The starting design is a 65-residue helical minibinder that rests its first, second and fourth helices against a hydrogenase maturation protease from Luedemannella.

Target sequence, possibly a single domain: MGGRVVIGVGNDLRRDDGVGPAVVDVLRSLSPVPPDLAGATLAVTDGEPTRLIDLWADADLAVVVNAVRSPTDPPGRRYELNLTEMAGTDAPPVSSHHVGFGDTVALAGTLDRLPRELVVLAVTGADFGFGSGLTKEVADCVVPIALRVREVLSGHD

Starting binder: SKIIRMLREKMGDPKVQRFLRRLRRKMPNPATREKFDEFIRMLRSGKDSDEELLEMLRALFRDLQ

Backbone model:
């Protein structure tokens, strides 16, 4: 059962935590559907580990878009990581306010429920308080990230 | 969802056991830790539906936020 899935991870009622859903909204808005998106599944989730794993486990490629907190980097810094990079010491020093994305990857790996390939497109957020809407620094990343999602998909059709 | 079935099948795997111990250590208070221990006991017994166990696991993950 193959396929390609794009997953916007986050809570859009928490300001910049909505960047993943926002990128998926942009991709969903494209008309006519670009060839690189044709056949790919677009999904949004709040990041609960079991639902996230079920979205990606049978995929040939999963592209995850999320926001992260960084103690050192300014808002709007973009990261791109694959499975190997997430397992190594070069992973960005970032965290979330819930069971971290790294814990979800670890669980999936332990249960043999990782996709064949996983690409994570993360952006550092400025504001994770209650409320909808992205800060300017993060909003400015939405279109560039959507374009990068399409490039990643084109390399894995 | 296959997660509960796979957890049950892999309970003997040392990597799964280490992950579960790490997860238990992240529980913020004794009440949540007790819920985790109950989840593990029910998982091992095999008496409960996978759907019920999945809901328990999801609740535990949300308590960690």
């Amino acid at each position: 059962m193959g396929g390609r899935v794009v997953i916007g991870v986050g809570n859009d009622l928490r300001r910049d935590d909505g960047v993943g859903p926002a990128v998926v909204d942009v991709l969903r808005s494209l008309s006519p559907v670009p060839p690189d998106l044709a056949g790919a599944t677009l999904a949004v989730t709040d990041g609960e580990p079991t639902r996230l794993i079920d979205l990606w486990a049978d995929a040939d490629l999963a592209v995850v878009v999320n926001a992260v907190r960084s103690p050192t980097d300014p808002p709007g810094r973009r990261y791109e990581l694959n499975l190997t990079e997430m397992a190594g010491t070069d992973a960005p020093p970032v965290s979330s306010h819930h069971v971290g994305f790294g814990d979800t990857v670890a669980l999936a790996g332990t249960l043999d429920r990782l996709p064949r390939e996983l690409v994570v497109l993360a952006v550092t957020g400025a504001d994770f308080g209650f409320g909808s809407g992205l800060t300017k620094e993060v909003a400015d990343c939405v279109v560039p990230i959507a374009l990068r999602v399409r490039e990643v998909l084109s390399g894995h059709d | 969802s296959k997660i509960i079935r796979m957890l049950r099948e892999k309970m003997g795997d040392p990597k799964v056991q280490r992950f579960l111990r790490r997860l238990r250590r992240k529980m913020p208070n004794p009440a949540t830790r007790e819920k985790f221990d109950e989840f593990i006991r029910m998982l091992r017994s095999g008496k409960d539906s996978d759907e019920e166990l999945l809901e328990m696991l999801r609740a535990l993950f949300r308590d960690l936020q």

Helix 1 lies against target Thr50, Ile53, Leu111 and Arg113. Helix 2 follows the target helix from Asp103 to Thr110, and helix 4 covers target Glu48 to Arg51. Structures and outcomes alike are computed rather than measured, with each effect inferred by comparing predicted interfaces. Every candidate is built on the current lead, initially this design, and judged against it.

## Candidate 1

Tyrosine in place of Lys10, with glutamine in place of Val16, is expected to hurt badly. The original residues touch target Leu111 and Thr110, respectively. The altered binder cannot be placed reliably, so its contacts offer no explanation.

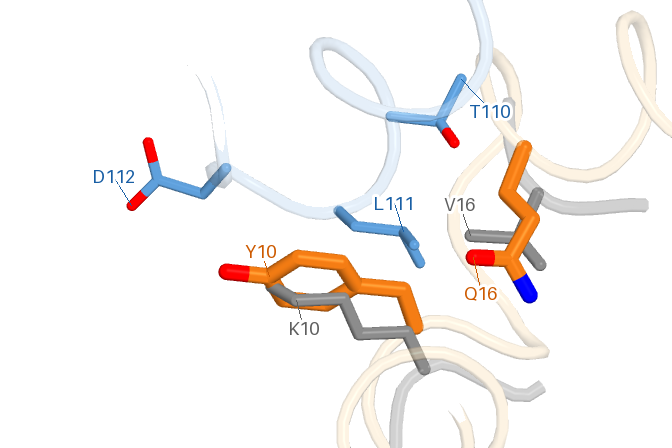
Tyr10 and Gln16 near target Thr110, Leu111 and Asp112, with old side chains gray, new ones orange and target residues blue. These views use one predicted model apiece and draw its polar contacts as dashes; the text follows the consensus of the predictions, so the two can differ.

## Candidate 2

Isoleucine in place of Val16 and glutamate in place of Arg62 should make little difference. The larger Ile16 reaches target Leu111 as well as Thr110, while Glu62 only grazes target Arg51. Packing lost by binder Phe19 and Phe61 may offset the gain.

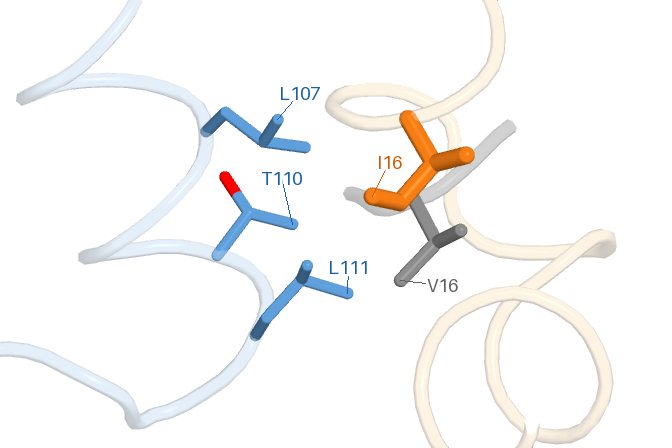
Isoleucine in place of Val16, near target Leu107, Thr110 and Leu111.

## Candidate 3

With glutamate in place of Lys2 and methionine in place of Val16, no real change is expected. Position 2 leaves the like-charged target Arg113, and Met16 spreads across target Leu107, Thr110 and Leu111, but binder Ile3, Lys10 and Arg58 lose some packing.

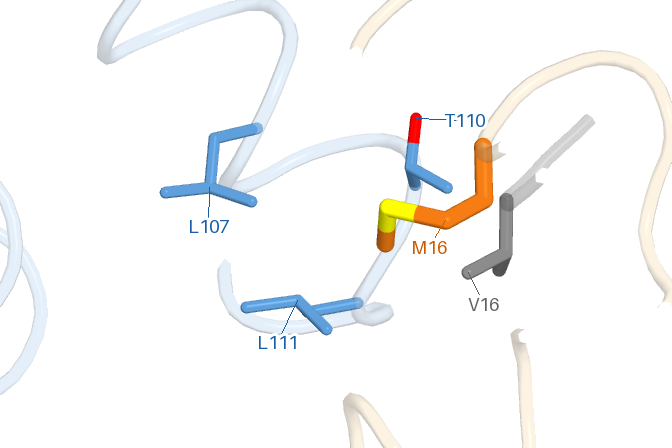
Methionine in place of Val16, near target Leu107, Thr110 and Leu111.

## Candidate 4

Arginine in place of Met6, alongside valine in place of Arg22, is expected to help, and both swaps are kept. Arg6 lies against target Leu111 and Arg113 as methionine does, plausibly using its long hydrocarbon stem. Position 22 gives up a faint contact with target Ala106. Neither observation clearly explains the gain.

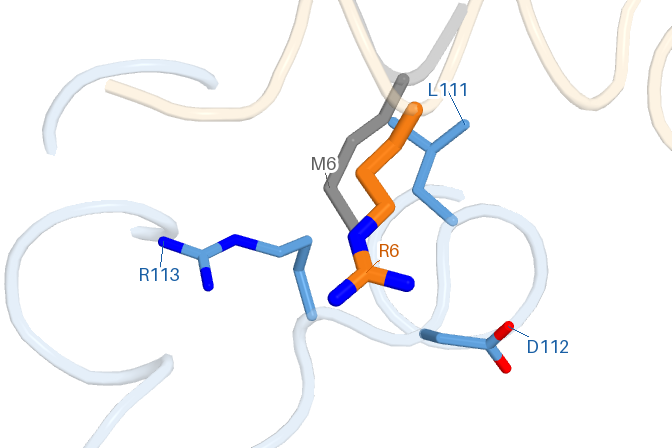
Arginine in place of Met6, near target Leu111, Asp112 and Arg113.

## Candidate 5

Methionine in place of Leu7 and asparagine in place of Val22 are expected to help, and both join the current lead. Position 7 still touches target Leu111, and position 22 stays off the interface. Binder Phe61 regains target Leu107, so subtle repacking may be responsible.

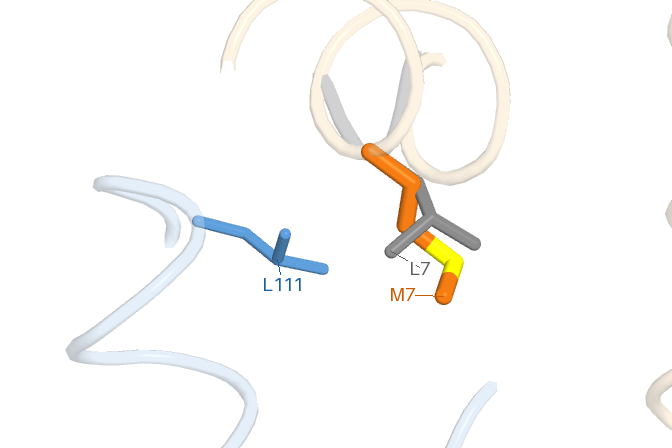
Methionine in place of Leu7, beside target Leu111.

## Candidate 6

Tryptophan in place of Lys2, with serine in place of Leu54, is expected to hurt greatly. Trp2 adds contacts with target Ile53 and Asp54, which binder Ile3 and Ser1 respectively lose. The small, polar Ser54 lets go of target Thr50. The new ring may simply displace useful neighbours.

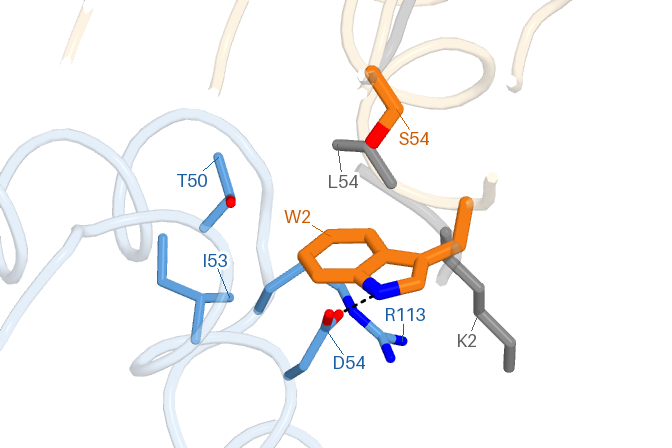
Trp2 and Ser54 with target Thr50, Ile53, Asp54 and Arg113.

## Candidate 7

Putting valine in place of Ile3 and glutamine in place of Met7 should hurt severely. No dependable binding arrangement emerges. Shortening one side chain and making the other polar may weaken the nonpolar cover over target Thr50, Ile53 and Leu111.

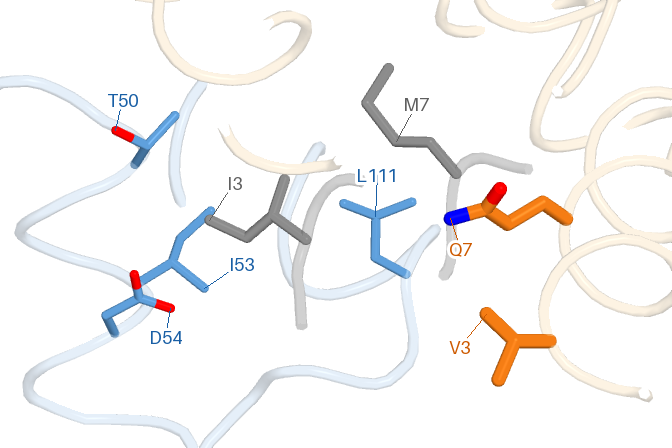
Val3 and Gln7 laid onto the earlier pose, near target Thr50, Ile53 and Leu111.

## Candidate 8

Tyrosine in place of Phe19 and tryptophan in place of Phe61 are expected to hurt considerably. Tyr19 keeps target Leu107 but loses Ala106 and Thr110. The bulkier Trp61 leaves target Thr50 and Leu107 for the loop from Asp46 to Glu48. Either shift could contribute.

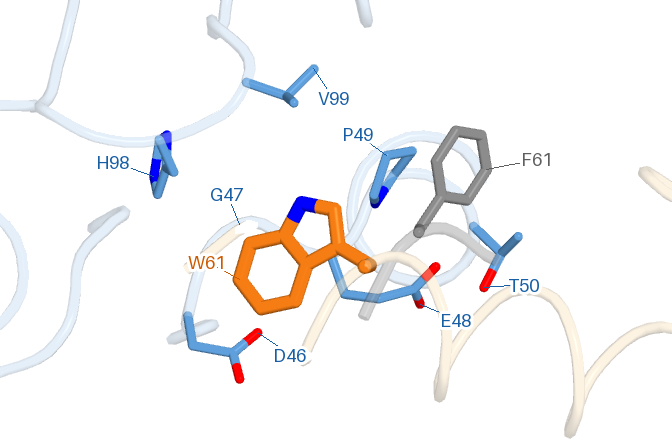
Tryptophan in place of Phe61, near target Asp46 to Thr50 and Val99.

## Candidate 9

Glutamate in place of Lys2, paired with tryptophan in place of Phe61, is expected to hurt. Glu2 leaves target Arg113, and Trp61 again moves toward the loop, hydrogen-bonding to target Asp46. That bond may not repay the lost packing on target Thr50 or binder Lys26's broken salt bridge to target Asp103.

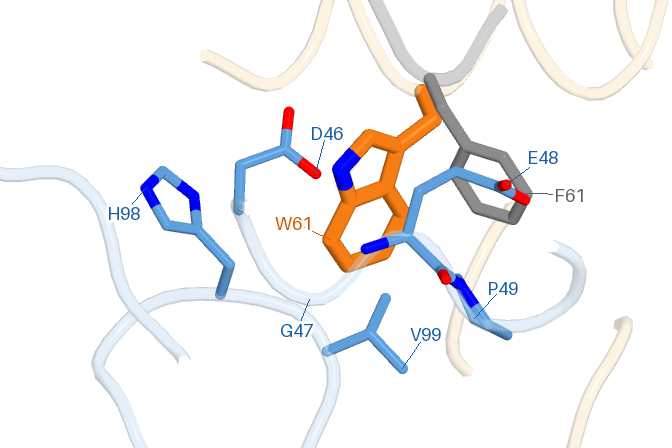
Trp61 near target Asp46 to Pro49, with the old binder laid onto the new pose.

## Candidate 10

Glutamate in place of both Lys26 and Arg58 should hurt. Their salt bridges to target Asp103 and Glu48 disappear, and binder Glu58 now sits beside the like-charged Glu48. These acidic sites appear to prefer positive partners.

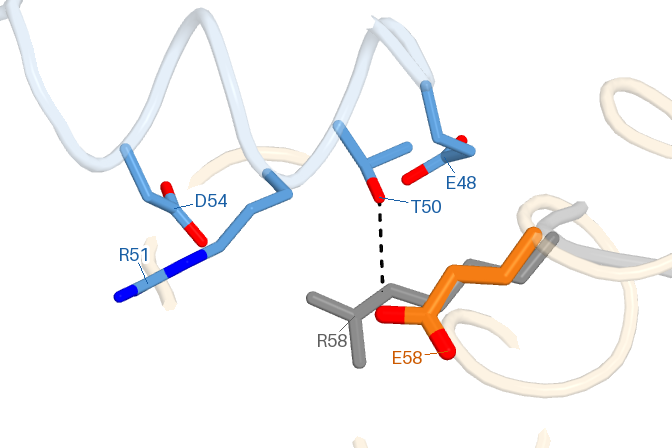
Glutamate in place of Arg58, near target Glu48, Thr50, Arg51 and Asp54.

## Candidate 11

Leucine in place of Val16 and tyrosine in place of Phe19 are expected to help, and both carry forward. Where valine only brushes target Thr110, leucine settles against Thr110 and Leu111. Tyr19 keeps target Ala106 and Leu107 and adds a hydrogen bond to the backbone of target Asp103. The same tyrosine lacks that bond in candidate 8, suggesting that its value depends on its neighbours.

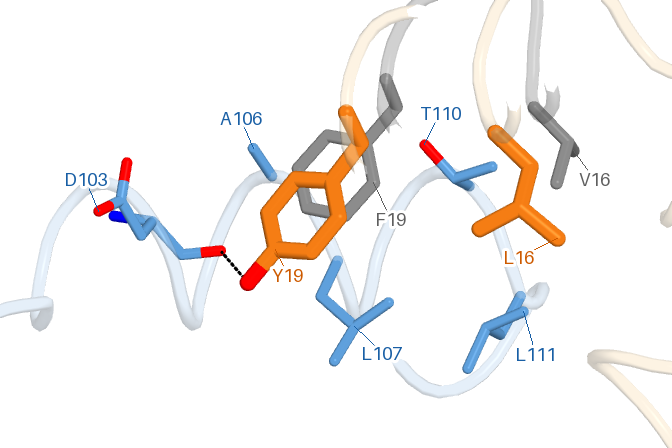
Leu16 and Tyr19 with target Asp103, Ala106, Leu107, Thr110 and Leu111.

## Candidate 12

Serine in place of Asp13, with tryptophan in place of Phe61, is expected to hurt. Position 13 gains only a glancing contact with target Thr110. Trp61 again abandons target Thr50 and Leu107, which seems the likelier cause.

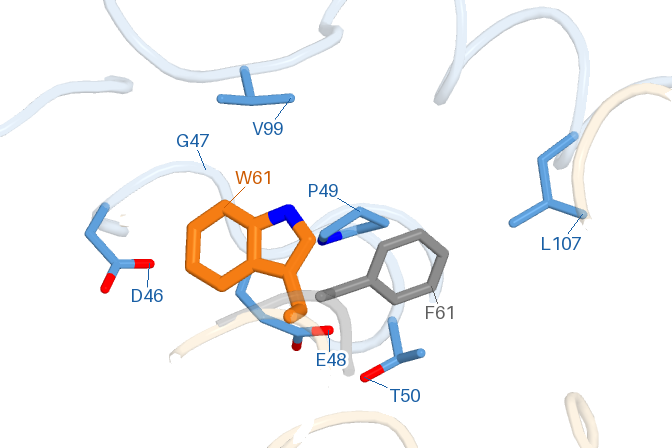
Tryptophan in place of Phe61, near target Asp46 to Thr50 and Leu107.

## Candidate 13

Tyrosine in place of Ser1 and glutamate in place of Ile3 should hurt badly. Position 1 loses its hydrogen bond to target Asp54. Glu3 forms a salt bridge with target Arg113, but brings negative charge beside Asp54 and the nonpolar Ile53 on the target, probably a poor trade.

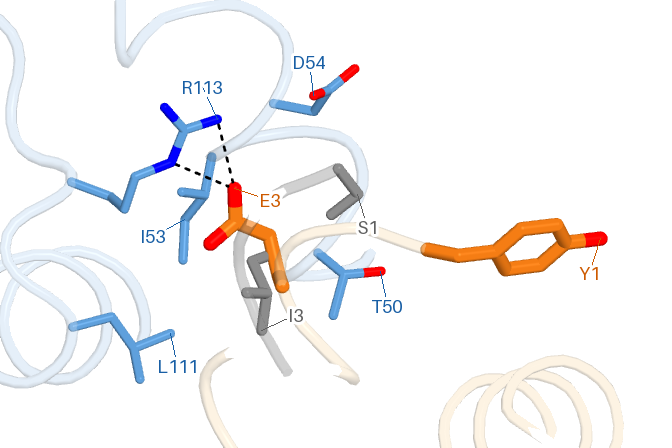
Tyr1 and Glu3 with target Thr50, Ile53, Asp54 and Arg113.

## Candidate 14

Together, tyrosine in place of Met7 and isoleucine in place of Leu54 are expected to hurt greatly. Tyr7 still meets target Leu111, but Ile54 nearly loses target Thr50, and binder Arg6 and Arg58 lose hydrogen bonds. Shape seems to matter here as well as hydrophobicity.

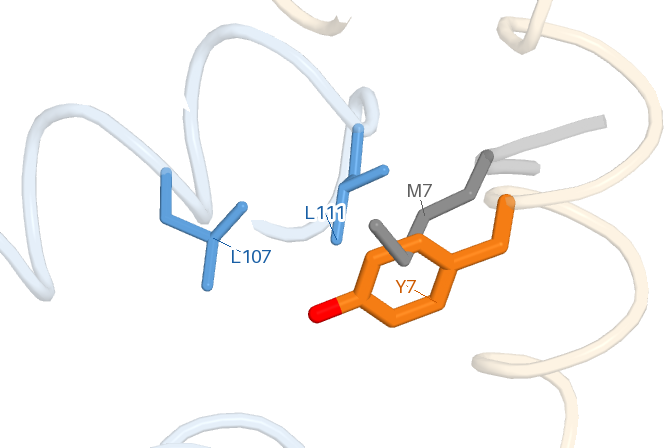
Tyrosine in place of Met7, near target Leu107 and Leu111.

## Candidate 15

Glutamate in place of Lys2 and tryptophan in place of Phe61 are expected to be roughly neutral here, so the current lead stands. Glu2 leaves target Arg113, and Trp61 trades target Thr50 and Leu107 for loop contacts. The same swaps fare worse in candidate 9, without binder Leu16 and Tyr19; the contacts do not clearly show why.

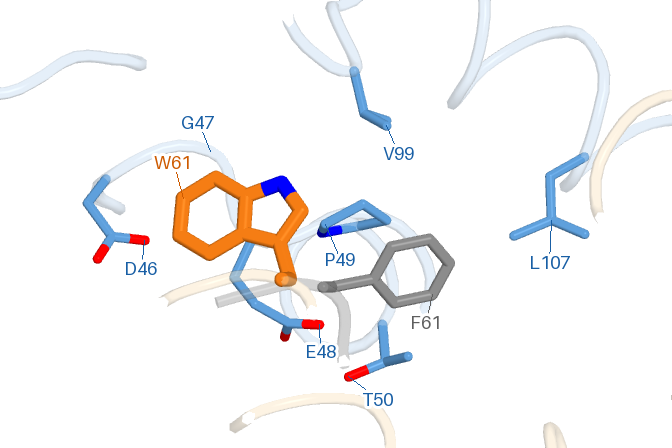
Tryptophan in place of Phe61, near target Asp46 to Thr50, Val99 and Leu107.

## Candidate 16

Proline in place of Arg6, with glutamate in place of Lys10, should hurt severely. Position 6 loses its hydrogen bond to the backbone of target Leu111, and position 10 its salt bridge with target Asp112. Proline may also distort helix 1.

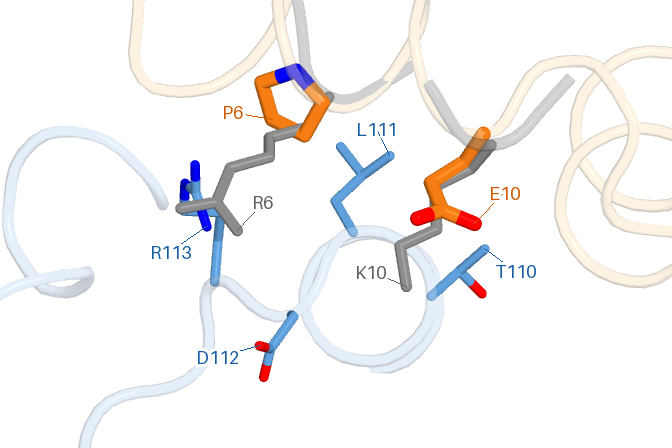
Pro6 and Glu10 beside target Thr110 to Arg113.

## Candidate 17

Lysine in place of both Ile3 and Leu57 is expected to hurt a great deal. Both original residues rest on target Thr50, with Ile3 also reaching target Ile53. The new binder's placement is uncertain, perhaps because burying charges there is costly.

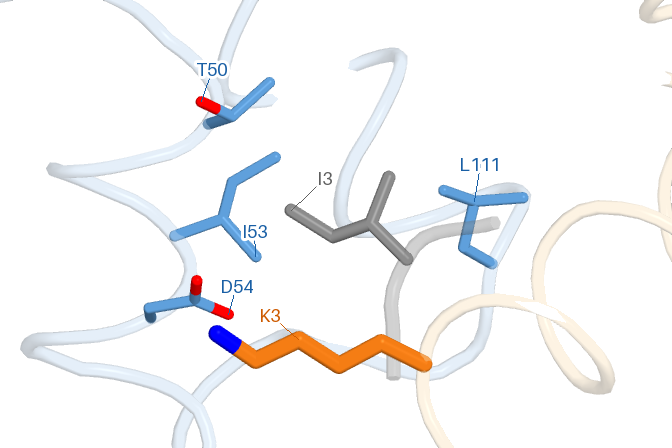
Lys3 laid onto the earlier pose, near target Thr50, Ile53 and Asp54.

## Candidate 18

Proline in place of Ser1 and glutamine in place of Met7 are expected to hurt sharply. In the current lead, Ser1 hydrogen-bonds to target Asp54 and Met7 covers target Leu111. As in candidate 7, no reliable arrangement appears, casting suspicion on the shared glutamine without isolating it.

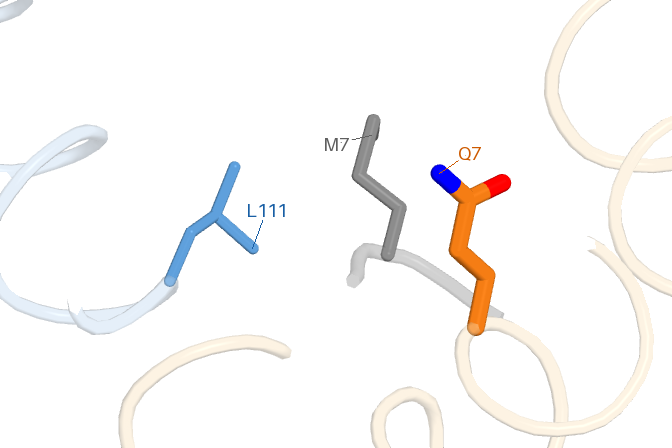
Gln7 laid onto the earlier pose, beside target Leu111.

## What this target wants

The best design overall is candidate 11, predicted to be far better than the start. It carries Arg6, Met7, Leu16, Tyr19 and Asn22.

Final binder: SKIIRRMREKMGDPKLQRYLRNLRRKMPNPATREKFDEFIRMLRSGKDSDEELLEMLRALFRDLQ

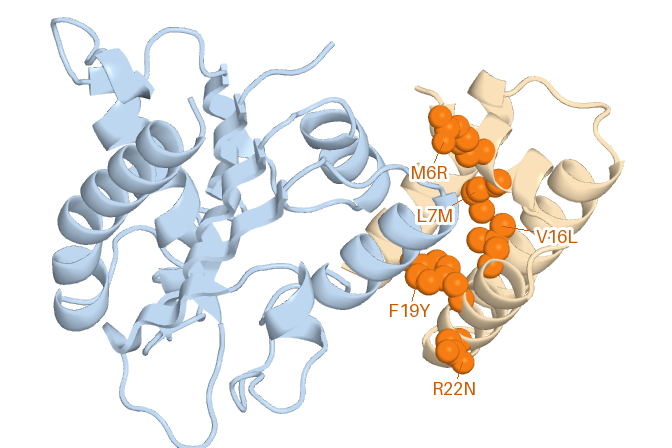
The final complex, with the target pale blue, the binder pale orange and side chains that differ from the start as orange spheres.

The predictions favor well-fitted nonpolar side chains over two target patches. Binder Ile3, Leu54, Leu57 and Phe61 surround target Thr50, while binder Met7, Leu16 and Tyr19 cover the surface from target Ala106 to Leu111.

Around these patches, they favor hydrogen bonds from binder Ser1 to target Asp54, and from binder Arg6 and Tyr19 to the target backbone. Positive side chains suit binder positions 10, 26, 58 and 62, facing target Asp112, Asp103, Glu48 and Asp46, respectively.

They argue against charge at binder positions 3 and 57, glutamine or tyrosine at 7, proline at 6, glutamate at 10, 26 and 58, and replacing Ser1 or Leu54. Tryptophan at 61 is at best part of a neutral pair. Because every candidate combines two swaps, these single-position preferences remain inferences.